# A nanobody against a DUF4398 protein, edit by edit

The target is a DUF4398 domain-containing protein from Nitrospiraceae. Its site is mostly helical, mixing acidic, basic and hydrophobic side chains.

Target sequence: MSQSVKRAQRNSHTGIYTVLCVWSFLMAGCQEPPIHQLQEARQAVEKAKREGAYTYAPDLYSLAESELTVGEEEFYNQSRKIFWARDYSMATRLMMLAQTDAHQALALAQDEKQKSSM

Starting nanobody: QVQLQESGGGLVQAGGSLTLSCAVSGLSISRFSMGWFRQAPGKEREFVAAIAKNTGKTYYTDSVKGRFTISRDNAKNTVFLQMNSLKPEDTAVYYCAASLRDLGGGYSDPSEYLYWGQGTQVTVSS

The predicted pose of the binder on its target:
Amino acid sequence: MSQSVKRAQRNSHTGIYTVLCVWSFLMAGCQEPPIHQLQEARQAVEKAKREGAYTYAPDLYSLAESELTVGEEEFYNQSRKIFWARDYSMATRLMMLAQTDAHQALALAQDEKQKSSM
Amino acid sequence: QVQLQESGGGLVQAGGSLTLSCAVSGLSISRFSMGWFRQAPGKEREFVAAIAKNTGKTYYTDSVKGRFTISRDNAKNTVFLQMNSLKPEDTAVYYCAASLRDLGGGYSDPSEYLYWGQGTQVTVSS
């Protein structure tokens, strides 16, 4: 298992023809998994949590957390499907919503936290 | 994956009653505020009723107040629309919708709802 994953990653630059031959069957109708969007959404929600958003901006934080959680579920459900049946559009939408709402929750929490310490 | 499936539509005479059901799969209904929308032929989709996920507060469009009741059963993972005193103008395809928001002022906006069912036809004959 780790050998096959390691081999695929290690050969992405020098073994491009082999990976492209496999991916050429996938490129006809496949989507790239939204890994970057997932990472950004996770980071945004975690940062909002660390800055106290569930206390200072609870409604917006709870929304962002729910969007991330459901987005992760959608992502994993699609990643388990055969490649031509995958559709990451809802997962991507949820990740982008989670990021946006978490950024807003963070901003509100920082503002309210500053007011409280005065 | 989250899916919504409506049932209970059909043909009924004016003054009659129907109960629509919307079964949710993939996640617990408690994660969602739930709404019912309807679309008559040649018209835009319009809001009918909603129930907020956390407070359980219900909202209705004016033309159905007192006649329709939205409710949910978390154990069955299902939301219901009880429709009484039906009128011919209630004829439409009824859609169930789910939102992750705790529906403040946006409860009637279709863009607030992420998941939609396929719809069930309700026809009220005069």

All structures and binding outcomes here are computed predictions, not measurements. Numbering runs sequentially along each chain, without an antibody scheme, and residues are the nanobody's unless marked as the target's. Each design is compared with the parent, the best design so far.

## CDR3 and its CDR1 neighbours

Q: Neither G104 nor P110 in CDR3 holds a steady contact. What do G104R and P110E do?

A: Predicted binding is essentially unchanged, so neither is kept. R104 forms a salt bridge with target D59 and E110 finds no partner, with no net benefit.

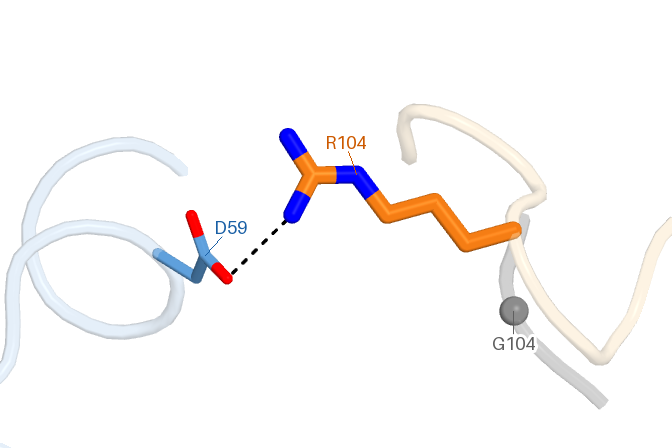
G104R beside target D59, with the old side chain gray, the new one orange and target residues blue. Dashes in these pictures mark polar contacts in a single prediction; the discussion ignores those that don't recur across predictions.

Q: L100 in CDR3 rests against target E67 and V70. How does L100D fare?

A: Predicted binding is sharply reduced, and the nanobody cannot be placed reliably. Aspartate probably sacrifices hydrophobic contact while bringing negative charge near target E67.

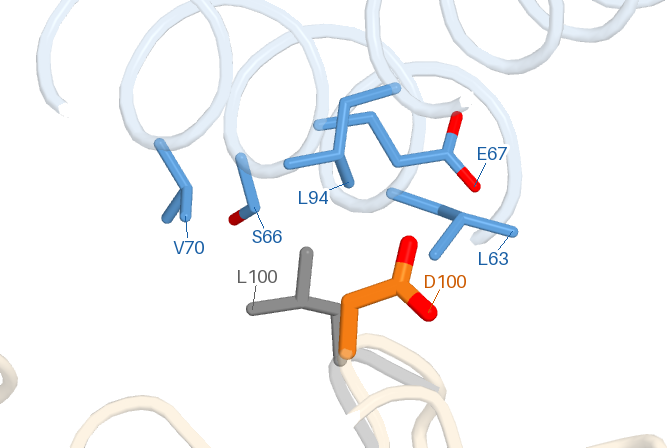
L100D overlaid on the parent's pose, with target L63, S66, E67, V70 and L94.

Q: Next door, R101 lies against target L63. What about R101G?

A: Predicted binding is greatly reduced, with no dependable complex. Arginine's long hydrocarbon stem can cover a leucine, and glycine likely forfeits that while loosening the loop.

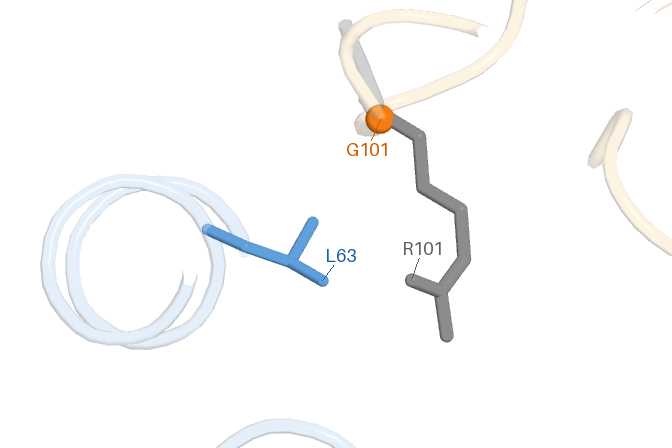
R101G overlaid on the parent's pose, with target L63.

Q: G26 in CDR1 grazes target E73. What if G26D accompanies R101K, at the contact with target L63?

A: The pair greatly reduces predicted binding and leaves the placement uncertain. Aspartate may repel target E73, or lysine may lack arginine's shape despite sharing its charge.

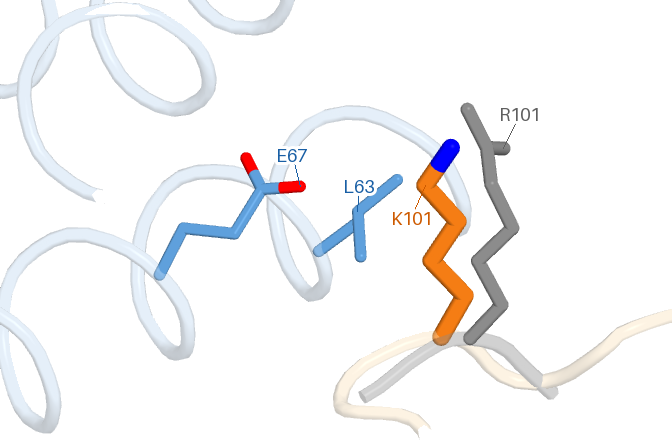
R101K overlaid on the parent's pose, with target L63 and E67.

Q: R31 in CDR1 brushes target S66, T69 and V70. Y115 in CDR3 hydrogen-bonds to target E74 and leans on both it and target M90. What follows from R31F with Y115H?

A: Predicted binding is much reduced, and no clear arrangement emerges. Histidine may be too short to replace tyrosine, though losing the charge of R31 could also matter.

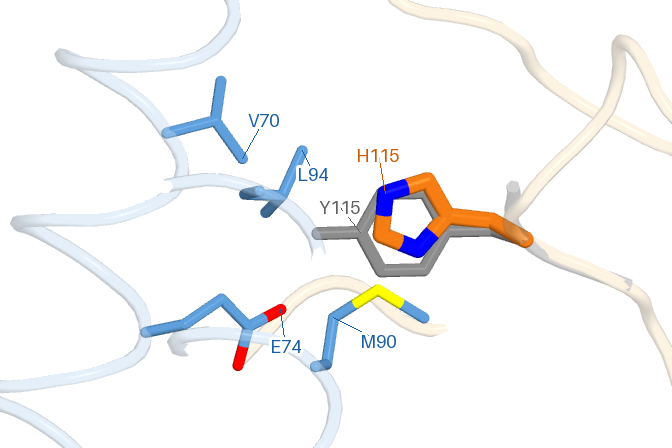
Y115H overlaid on the parent's pose, with target V70, E74, M90 and L94.

Q: What does L100I do where leucine meets target E67 and V70?

A: It strongly reduces predicted binding, leaving no trustworthy contacts. Isoleucine is just as hydrophobic but branches nearer the backbone, which suggests that shape matters here.

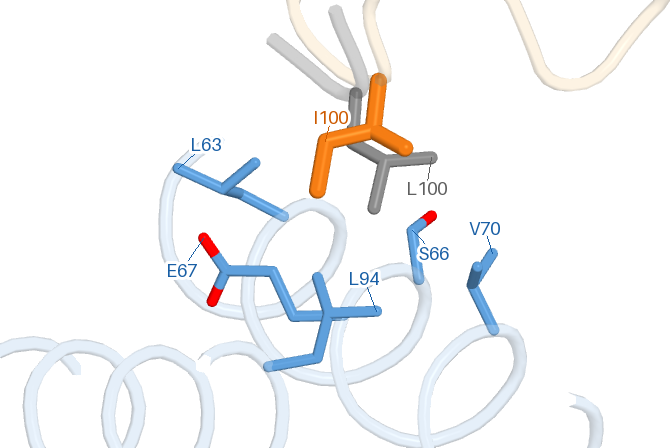
L100I with target L63, S66, E67, V70 and L94.

Q: Together, L100 and R101 cover target L63, E67 and V70. How do L100D and R101F compare?

A: Predicted binding is heavily reduced, without a settled orientation. L100D already does this alone, so the phenylalanine's effect is unknown.

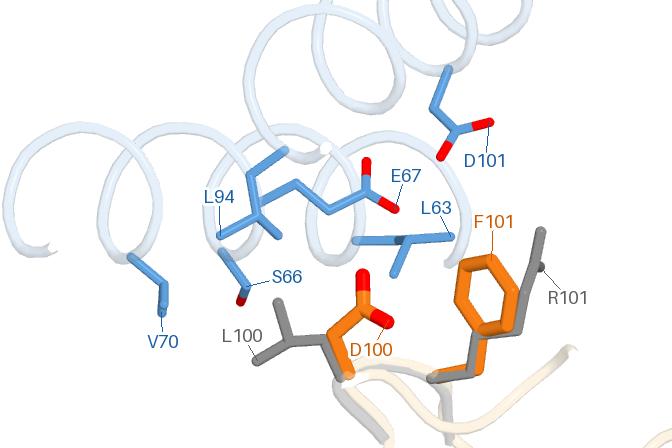
L100D and R101F overlaid on the parent's pose, with target L63, S66, E67, V70, L94 and D101.

Q: L100 touches target E67 and V70, and Y115 touches target E74 and M90. What about L100F with Y115N?

A: Predicted binding is greatly reduced, and the complex is uncertain. Phenylalanine may crowd the leucine's space, while asparagine lacks tyrosine's ring and reach. The starting nanobody remains the parent.

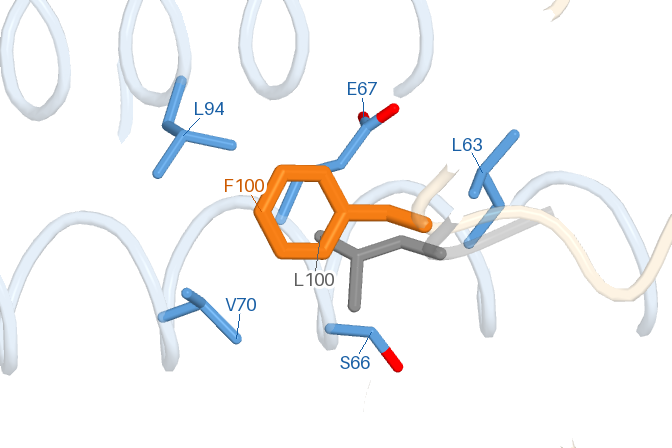
L100F with target L63, S66, E67, V70 and L94.

## Along CDR3, from position 102 to 115

Q: D102 and E112 have no lasting target contacts. What happens with D102R and E112I?

A: Predicted binding is greatly improved, and this design becomes the parent. R102 forms a salt bridge with target D59, R31 gains one with target E73, and I112 has no steady partner. Shedding negative charge plausibly suits this acidic surface, but neither edit can take the credit alone.

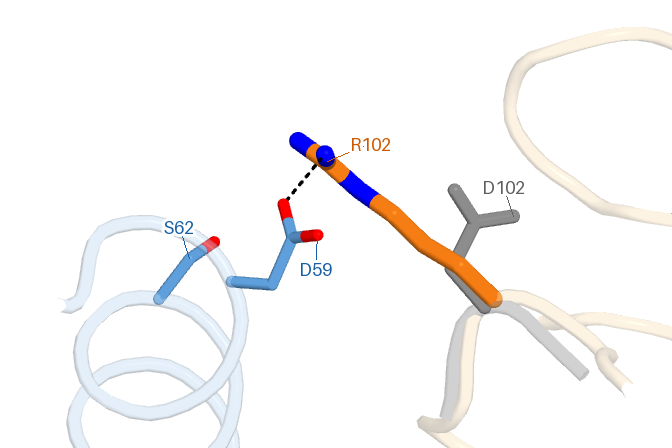
D102R with target D59 and S62.

Q: L114 now sits against target L97, while Y115 holds target E74 and M90. How do L114Q and Y115L fare?

A: Predicted binding is sharply reduced, with no reliable docking. Glutamine puts a polar group at a hydrophobic contact, and leucine cannot supply tyrosine's hydrogen bond. Either could be responsible.

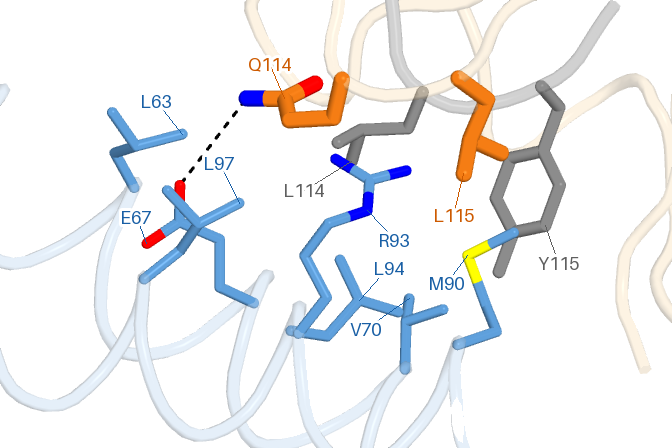
L114Q and Y115L with target L63, E67, V70, M90, R93, L94 and L97.

Q: G104 still lacks a steady partner. What does G104R do by itself?

A: Predicted binding is about unchanged, and glycine stays. R104 again pairs with target D59, so a modelled salt bridge need not bring a gain. Perhaps the cost of shedding water offsets the attraction.

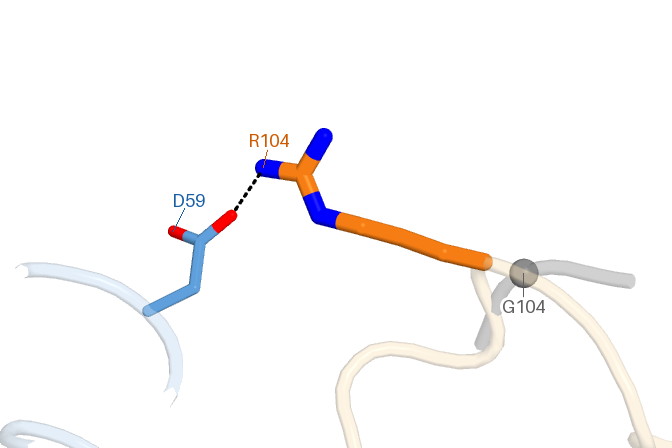
G104R with target D59.

Q: R102 pairs with target D59, and L114 touches target L97. What comes of R102S with L114F?

A: Predicted binding is reduced. S102 only grazes target S62, while F114 spreads over target M90, R93, L94 and L97, and L27 in CDR1 gains contact with target E73. The extra packing apparently fails to repay the lost salt bridge.

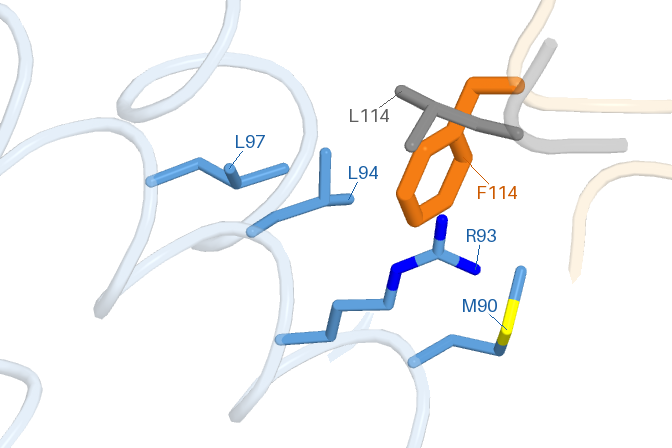
L114F with target M90, R93, L94 and L97.

Q: Y107 makes no consistent contact with the target. What does Y107P do?

A: It improves predicted binding and is carried into the parent. P107 has no steady contact either, though L114 gains one with target L94. Proline may restrain the loop in a useful shape, but the contacts alone do not establish why it helps.

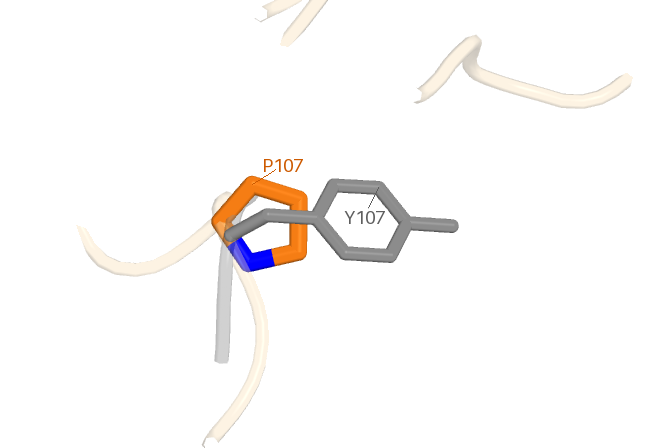
Y107P, with no target residue near enough to draw.

## Across the CDRs, rim and centre

Q: R31 forms a salt bridge with target E73. R102 forms one with target D59 and hydrogen-bonds to target S62. What about R31N with R102Y?

A: Predicted binding is strongly reduced. N31 has no stable partner, Y102 merely brushes target D59 and S62, and framework Q1 loses its hydrogen bond to target K81. Neutral side chains seem poor substitutes for these charge pairs, though their separate shares are unknown.

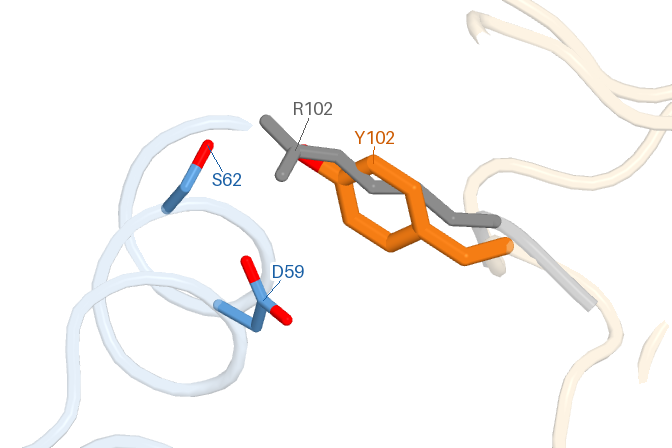
R102Y with target D59 and S62.

Q: L100 now nestles against target S66, E67 and V70, with R101 on target L63. How do L100M and R101L fare?

A: Predicted binding is much reduced, and no convincing complex forms. Both replacements are hydrophobic, again suggesting that this patch needs more than a greasy surface.

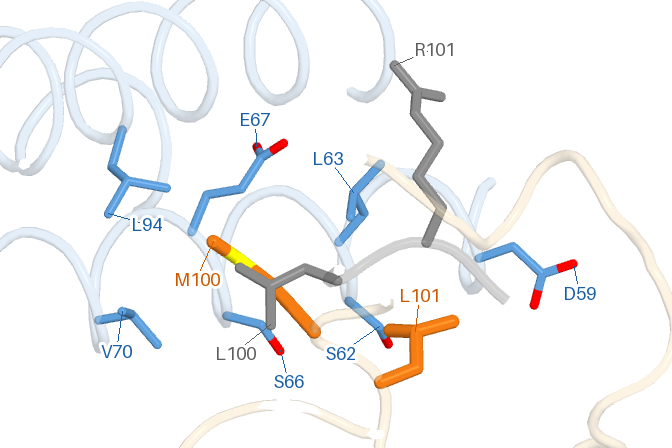
L100M and R101L with target D59, S62, L63, S66, E67, V70 and L94.

Q: Y113 in CDR3 only skims target R93. What is the effect of Y113D?

A: Predicted binding is greatly reduced, with the placement unresolved. So light a contact does not explain this. The ring may support the loop's own structure, or added negative charge may be unwelcome.

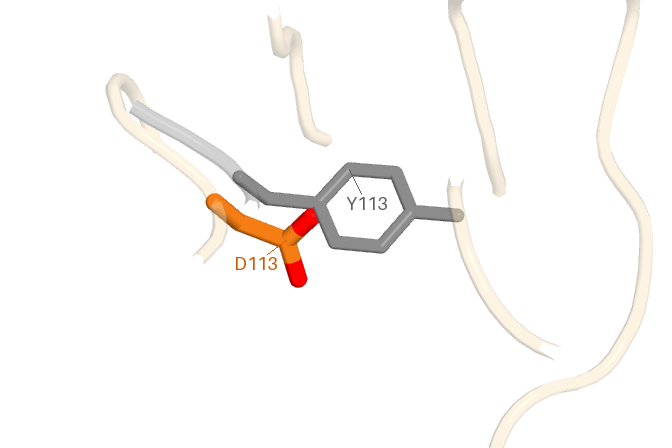
Y113D, with no target residue near enough to draw.

Q: F32 in CDR1 lightly touches target V70, and K53 in CDR2 grazes target S66. What do F32E and K53I do?

A: They sharply reduce predicted binding, leaving no dependable pose. Both make the nanobody more negative near an acidic helix, a possible cause, and F32 may also brace neighbouring loops.

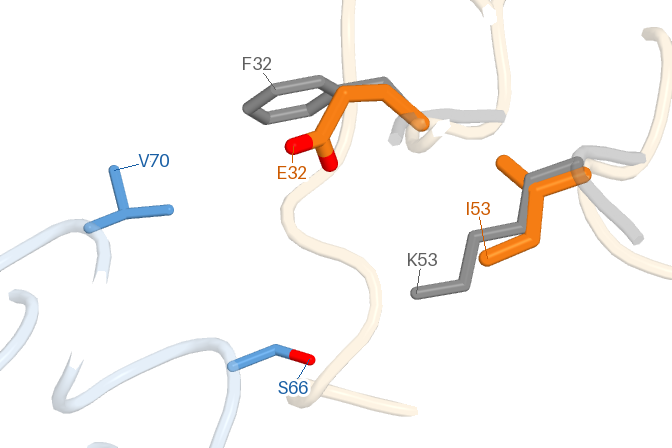
F32E and K53I overlaid on the parent's pose, with target S66 and V70.

Q: L114 lies across target M90, R93 and L94, while Y115 engages target E74 and M90. What about L114W with Y115V?

A: Predicted binding is heavily reduced. W114 contacts target M90 and L94 and makes a backbone hydrogen bond to target R93, but V115 scarcely reaches target M90 and loses target E74. Q1 trades its hydrogen bond to target K81 for bonds to target E74 and D87, and R102 loses its bridge to target D59. Moving bulk between these positions may shift the whole interface.

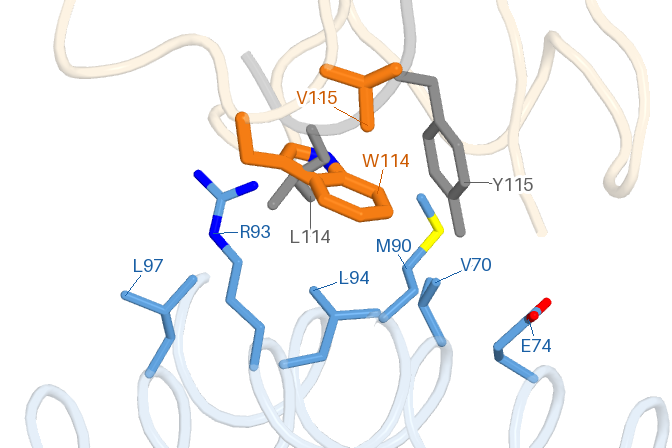
L114W and Y115V with target V70, E74, M90, R93, L94 and L97.

## The whole interface

The best design carries D102R, Y107P and E112I, and its predicted binding is greatly improved over the start, with a confidently modelled interface.

Final nanobody: QVQLQESGGGLVQAGGSLTLSCAVSGLSISRFSMGWFRQAPGKEREFVAAIAKNTGKTYYTDSVKGRFTISRDNAKNTVFLQMNSLKPEDTAVYYCAASLRRLGGGPSDPSIYLYWGQGTQVTVSS

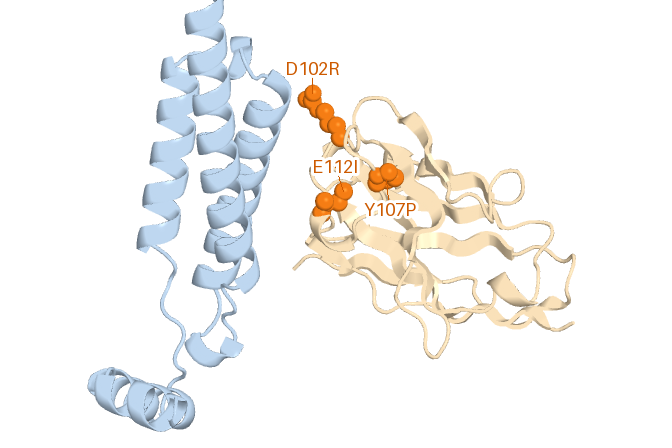
The final complex, with the target pale blue, the nanobody pale orange and side chains that differ from the start as orange spheres.

The predictions favor a closely fitted CDR3 centre: leucine at 100 against target S66, E67 and V70, arginine at 101 over target L63, leucine at 114 on target M90, R93 and L94, and tyrosine at 115 reaching target E74 and M90. Around it, they favor arginines at 31 and 102, paired with target E73 and D59. Hydrogen bonds from Q1 to target K81 and from the S111 backbone to target R93 complete the modelled interface, and proline is preferred at 107 despite lacking a steady contact.

They disfavor aspartate at 100 or 113, glycine at 101, and even isoleucine at 100. Designs that replace R31, R102, L114 or Y115 also have reduced predicted binding, although that evidence comes only from paired edits.